# Binder mutations against a Streptomyces nuclear transport factor 2 family protein

The target is a nuclear transport factor 2 family protein from Streptomyces.

Target sequence: MPPEVRESLPKRQVVDVVVHETAEPEVVVAEFAYEFTLPDGSMPKVPCVFVLRVRDGQIIESRDYIDPIRTYTARGDLERLIASLRKDVS

Starting minibinder: QSAGGLVVLAKDKDGDAYVLFVDDDGITAVAYSLKTGKAYKAKYDPDTNTVEILEPDPDVRVRR

This is the structural model for those sequences.
Amino acid sequence: MPPEVRESLPKRQVVDVVVHETAEPEVVVAEFAYEFTLPDGSMPKVPCVFVLRVRDGQIIESRDYIDPIRTYTARGDLERLIASLRKDVS
Amino acid sequence: QSAGGLVVLAKDKDGDAYVLFVDDDGITAVAYSLKTGKAYKAKYDPDTNTVEILEPDPDVRVRR
Repeated sequence: MPPEVRESLPKRQVVDVVVHETAEPEVVVAEFAYEFTLPDGSMPKVPCVFVLRVRDGQIIESRDYIDPIRTYTARGDLERLIASLRKDVS
Repeated sequence: QSAGGLVVLAKDKDGDAYVLFVDDDGITAVAYSLKTGKAYKAKYDPDTNTVEILEPDPDVRVRR
């Protein structure tokens, strides 16, 4: 099969970056979005919040909060996700 | 370097550290300076885990 089938996943870029410095000097909160370019030309955004702890020039902890509904929707997998969750509940 | 995303920490040629938000190409990035708190457009080199700092990026907001 053509390799482009495997590499046809939507292009993703980082947009809308806002960095929050906190009262705790080694903790930074990064807000941003992954913007996908879908085959139909639409460009949905998936909002993200990463809570980073930085020490000695290293990210020593990252807590990554990413909207899973928008992520699966942008990847074209939402109906499969919903069907899978319904099986587990029932 | 986070395994779940394209947010990494890298150093420039002078050893100064940045938090990078790297696009899908693995190269194009927004860099937040841990030294100055300012943001720049940047290019990431994943082979060496280094960053080339370019012009300031006015679209990035940094809040204190």

All structures and binding outcomes here are computed, not measured in an assay.

## L9H+D23V

Binder L9, in strand 1, contacts target G57, Q58 and I59. Binder loop residue D23 touches target Q13 and hydrogen-bonds to the V14 backbone. Is L9H+D23V predicted to bind less well than the incumbent, the best design so far?

Prediction: Yes, less well, so the starting design stays. No reliable pose emerges. Either a more polar position 9 or a lost hydrogen bond could be responsible.

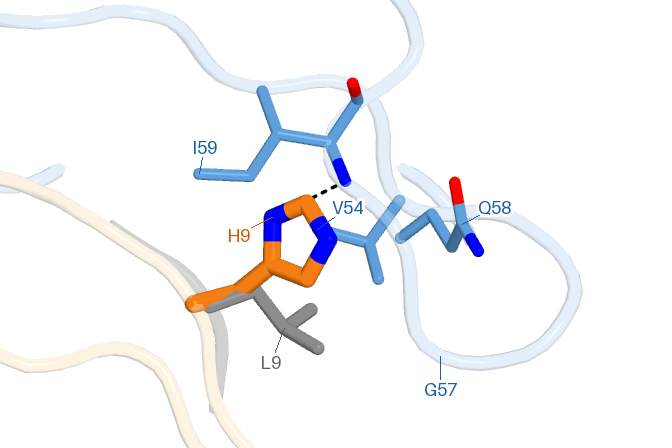
L9H beside target V54, G57, Q58 and I59, with the old side chain gray, the new orange and target residues blue. Throughout, dashed lines are the polar contacts of just the one model drawn; the description keeps to bonds found in a majority of the models.

## L6N+R61K

Binder loop residue L6 grazes target R12 and Y34. Binder R61, in strand 6, forms backbone hydrogen bonds with target V17 and V19 and touches V18. Does L6N+R61K compromise predicted binding?

Prediction: No, it is an improvement and becomes the incumbent. N6 hydrogen-bonds to target R12 and rests against Y34, while K61 keeps arginine's contacts. The new bond may help, but neither mutation is isolated.

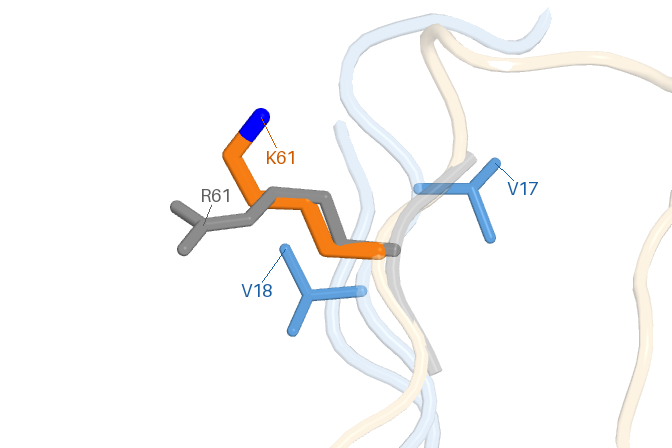
R61K beside target V17 and V18.

## V19A+D23G

Binder V19, in strand 2, brushes target L52, while binder D23 meets target Q13 and V14. Does V19A+D23G push predicted affinity up or down?

Prediction: Far down, and the incumbent stays. The mutant cannot be placed confidently. Glycine may loosen the loop, and alanine may support the strand poorly.

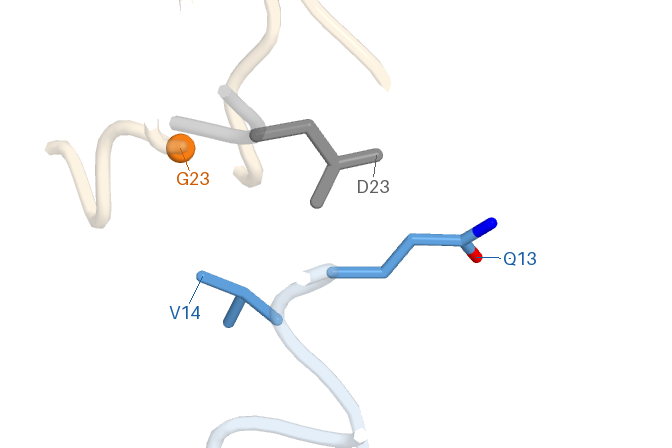
D23G beside target Q13 and V14.

## S2L+L9A

Binder loop residue S2 has no lasting target contact, while L9 now lies against target V54, G57, Q58 and I59. Is S2L+L9A expected to bind less well than the incumbent?

Prediction: No, better, and both mutations are kept. L2 finds no stable partner, and A9 retains target Q58 and I59. Binder K11 gains target G57, although binder D24 loses a salt bridge to target R12. Alanine may let strand 1 settle closer.

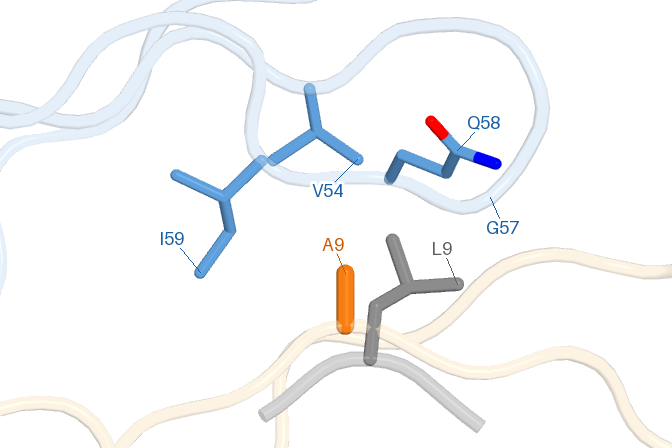
L9A beside target V54, G57, Q58 and I59.

## K61R

Binder K61 pairs with the backbone of target V17 and V19 and touches V18. Does restoring arginine compromise modelled binding?

Prediction: No, it roughly matches the incumbent, which keeps K61. The contacts are unchanged, probably because either long, basic residue supports the same backbone pairing.

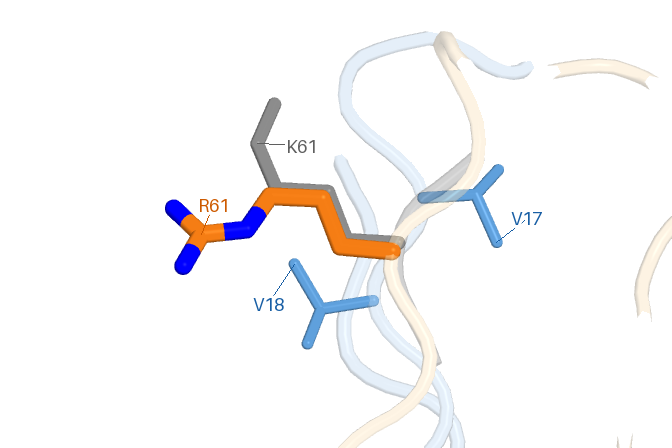
K61R beside target V17 and V18.

## N6L+D59H

Binder N6 hydrogen-bonds to target R12 and touches V14 and Y34. Binder loop residue D59 skims target V17. Which way does N6L+D59H move predicted affinity?

Prediction: Neither direction, it seems, and the incumbent stays. L6 loses regular contact, and H59 remains peripheral. A new hydrogen bond from the binder's G4 backbone to target R12 may compensate.

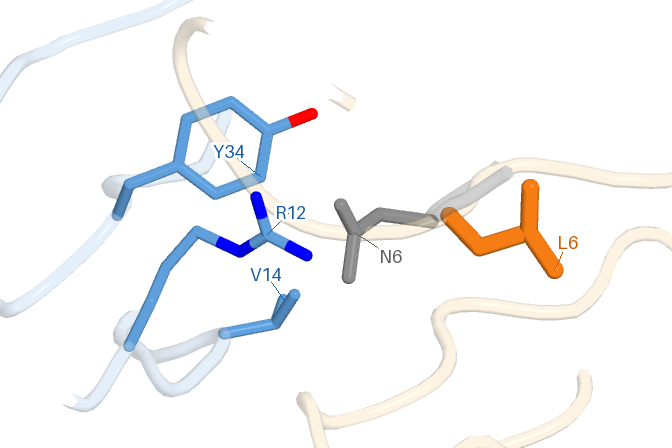
N6L beside target R12, V14 and Y34.

## V62M

Binder V62, in strand 6, rests against target E21. Is V62M predicted to bind less well than the incumbent?

Prediction: Yes, far less well, so valine stays. M62 contacts target V19 instead. Short, branched valine favors strands, and flexible methionine may unsettle the pairing on either side.

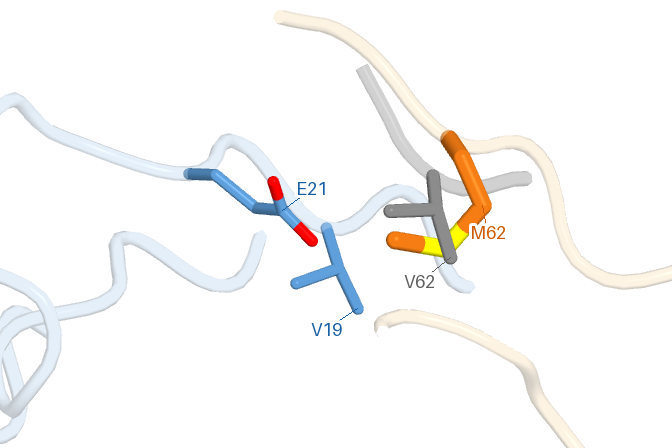
V62M beside target V19 and E21.

## A17T

Binder A17, in strand 2, scarcely reaches target G57. Does A17T compromise computed binding?

Prediction: No, it is an improvement and is carried forward. T17 sits against target G57 and hydrogen-bonds to its backbone, so the added hydroxyl plausibly anchors this target loop. Binder Q1 and A3 also gain contact with target I59, and binder V19 with target V54.

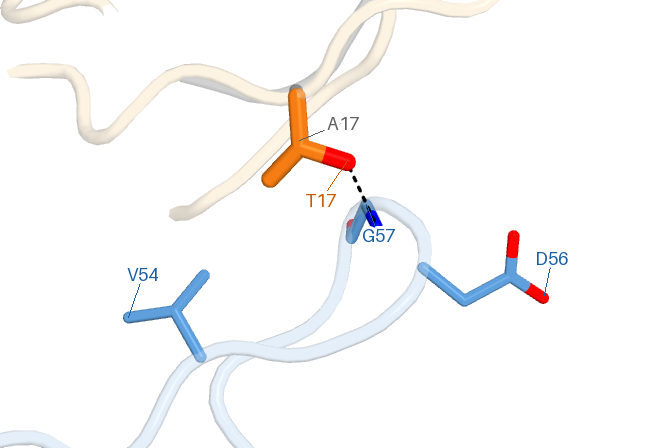
A17T beside target V54, D56 and G57.

## V7F+Y32V

Binder V7, in strand 1, contacts target F32 and F50. Binder Y32, in strand 3, lies against target V19, E21 and V28, hydrogen-bonding to E21. Does V7F+Y32V raise or lower expected affinity?

Prediction: It lowers it greatly, and the incumbent stays. No dependable pose emerges. Phenylalanine may crowd the target's aromatic patch, while valine lacks tyrosine's reach and hydroxyl.

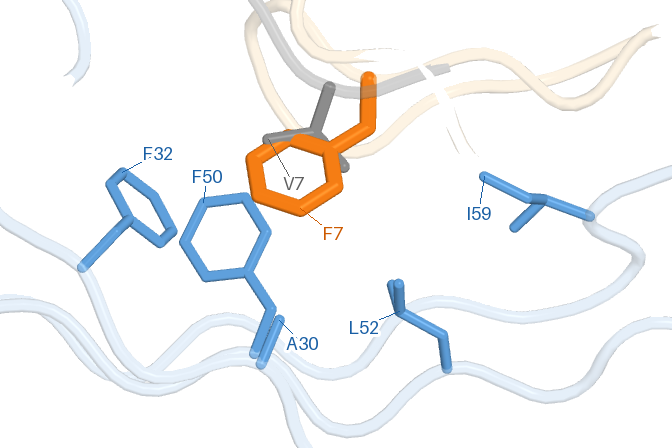
V7F beside target A30, F32, F50, L52 and I59.

## V8L+F21R

Binder V8, in strand 1, grazes target I59. Binder F21, in strand 2, covers target V14, V17, V19, A30 and F32. Is V8L+F21R predicted to bind less well?

Prediction: Yes, far less well, and neither mutation is kept. The pose is uncertain, but placing charged arginine on a hydrophobic patch seems the likelier cause.

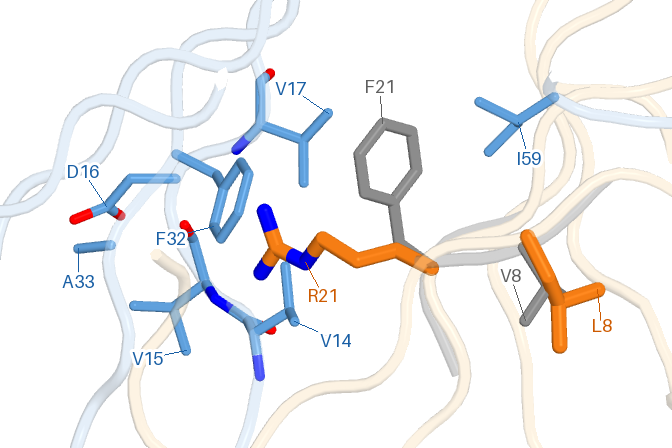
V8L+F21R laid onto the earlier design's pose, with target residues including V14, V17, F32 and I59.

## Y32P

Binder Y32 contacts target V19 and V28 and hydrogen-bonds to E21. Does Y32P compromise predicted binding?

Prediction: Yes, it does, so tyrosine stays. P32 touches target V28 and V54 and loses the E21 bond. That loss may matter, and proline, lacking a backbone NH, may also distort the strand.

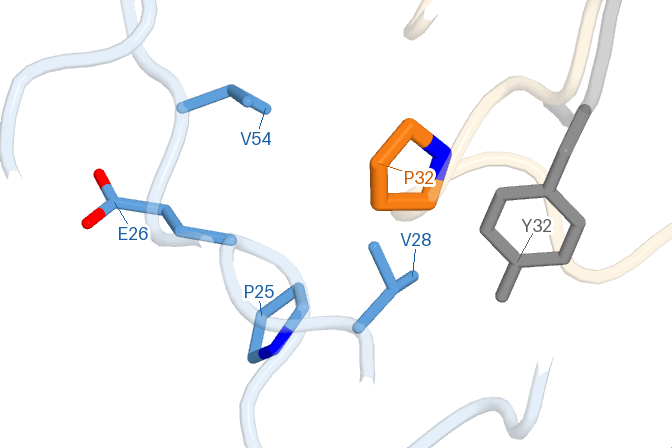
Y32P beside target P25, E26, V28 and V54, with the old binder laid onto the new pose.

## A3E+F21M

Binder loop residue A3 touches target I59, while binder F21 spans the hydrophobic patch around target F32. Does A3E+F21M push modelled affinity up or down?

Prediction: Down, and the incumbent stays. E3 trades target I59 for a salt bridge with R75. M21 keeps target V14, V17 and F32 but loses V19 and A30, and binder N6 loses its bond to target R12. These losses may outweigh the salt bridge.

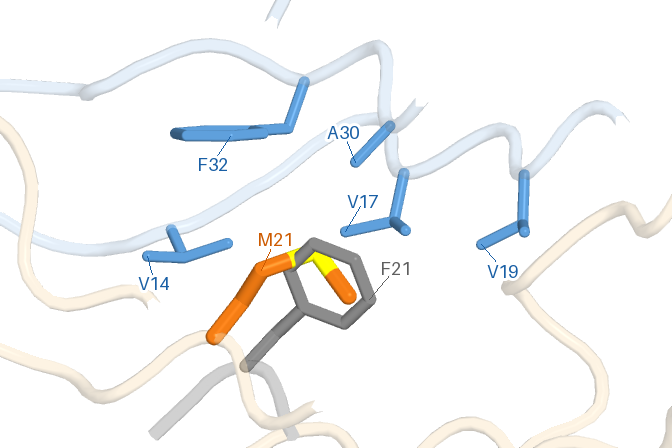
F21M beside target V14, V17, V19, A30 and F32.

## N6L+V7F

Binder N6 engages target R12, V14 and Y34, and binder V7 meets target F32 and F50. Is N6L+V7F expected to bind less well than the incumbent?

Prediction: Yes, far less well, and both are dropped. L6 touches target R12 and Y34 without a hydrogen bond. F7 keeps valine's partners, but binder K11 loses its salt bridge to target D56. Since an earlier mutant tolerates N6L, phenylalanine's bulk is the stronger suspect.

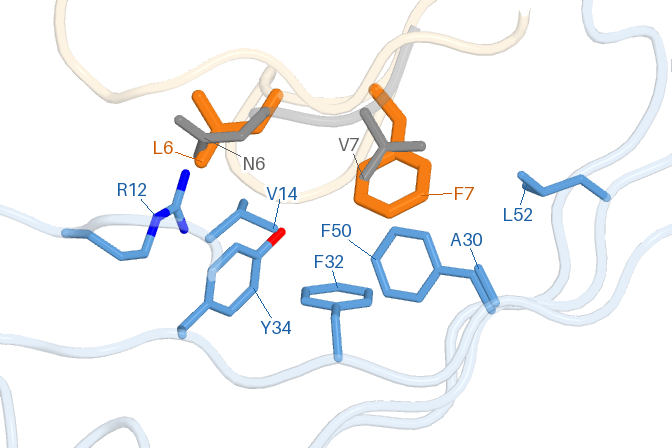
N6L+V7F with target residues including R12, F32, Y34 and F50.

## A9N+R63N

Binder A9 touches target Q58 and I59. Binder R63, in strand 6, lies against target V18 and H20 and pairs with the backbone of V19 and E21. Does A9N+R63N compromise computed binding?

Prediction: Yes, severely, and the incumbent stays. N9 adds hydrogen bonds to the backbone of target G57 and I59. N63 keeps the pairing and hydrogen-bonds to target H20 but loses V18. The salt bridge to target D56 disappears. The added bonds may not repay these losses and the cost of burying polar groups.

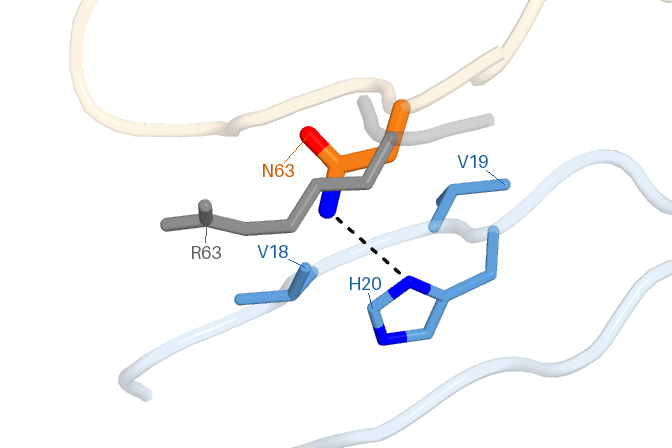
R63N beside target V18, V19 and H20.

## L2V+K11D

Binder L2 now pairs with the backbone of target I59 and lies along I59, I60 and E61. Binder K11, in strand 1, touches target G57 and forms the salt bridge with D56. Which way does L2V+K11D move predicted affinity?

Prediction: Down, so neither is kept. Both new residues make only glancing contact, and binder T17 loses its bond to target G57. Aspartate probably repels target D56, while valine may be too short.

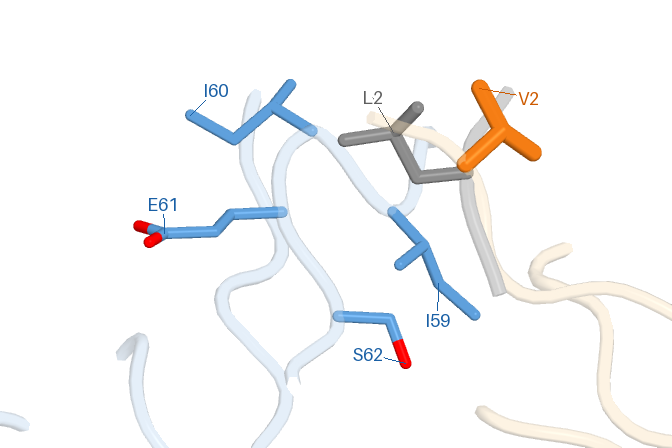
L2V beside target I59, I60, E61 and S62.

## G5V+K61Y

Binder loop residue G5 brushes target R12 and Y34, while binder K61 runs along target V17, V18 and V19. Is G5V+K61Y predicted to bind less well?

Prediction: Yes, less well, and the incumbent stays. V5 has no persistent contact and Y61 keeps lysine's, so local contacts explain little. Binder Q1 and A3 lose interactions with target I59, perhaps because the loop needs glycine's flexibility.

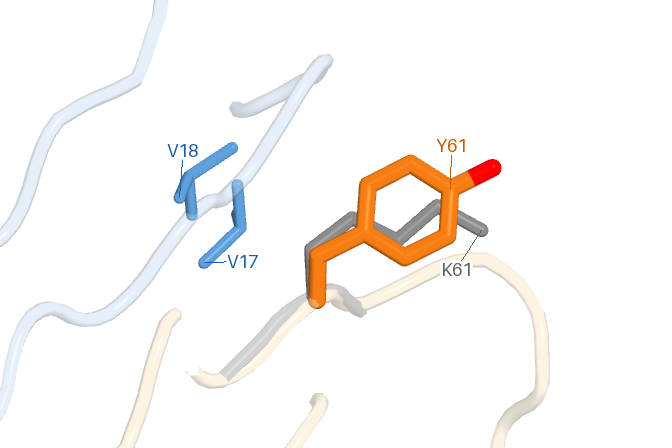
K61Y beside target V17 and V18.

## S2L+L6N+L9A+A17T+R61K

The best design overall carries these mutations and is predicted to bind far better than the start, with a confidently modelled interface.

Final sequence: QLAGGNVVAAKDKDGDTYVLFVDDDGITAVAYSLKTGKAYKAKYDPDTNTVEILEPDPDVKVRR

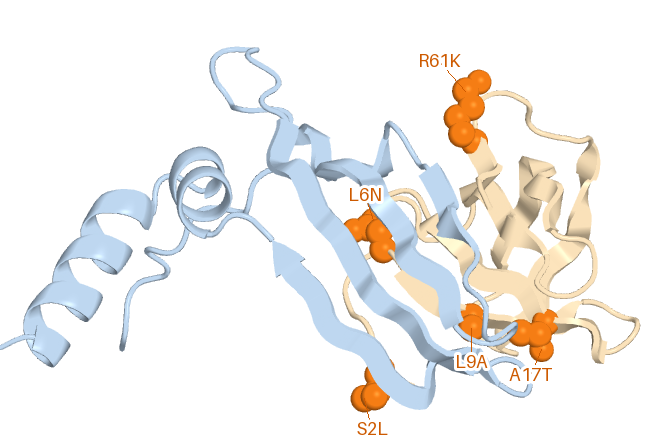
The final complex, target pale blue and binder pale orange, with side chains that differ from the start as orange spheres.

## What this target wants

The predictions favor a binder that pairs a strand with target V17 through E21, using lysine or arginine at binder position 61, valine at 62 and probably arginine at 63. They also favor aromatic cover of the target's sheet: binder F21 on the hydrophobic patch, and binder Y32 bonding to target E21.

Around target D56 through I59, the preferred binder has small A9, positive K11 and hydrogen-bonding T17, with hydrophobic L2 alongside. Compact binder V7 appears to suit target F32 and F50, while binder position 6 seems more tolerant.

The predictions argue against methionine at binder position 62 and proline at 32. Less directly, paired mutations caution against bulk at 7, larger polar residues at 9, negative charge at 11, and replacing F21 or D23. Extra hydrogen bonds or salt bridges do not ensure better predicted binding when existing contacts are lost.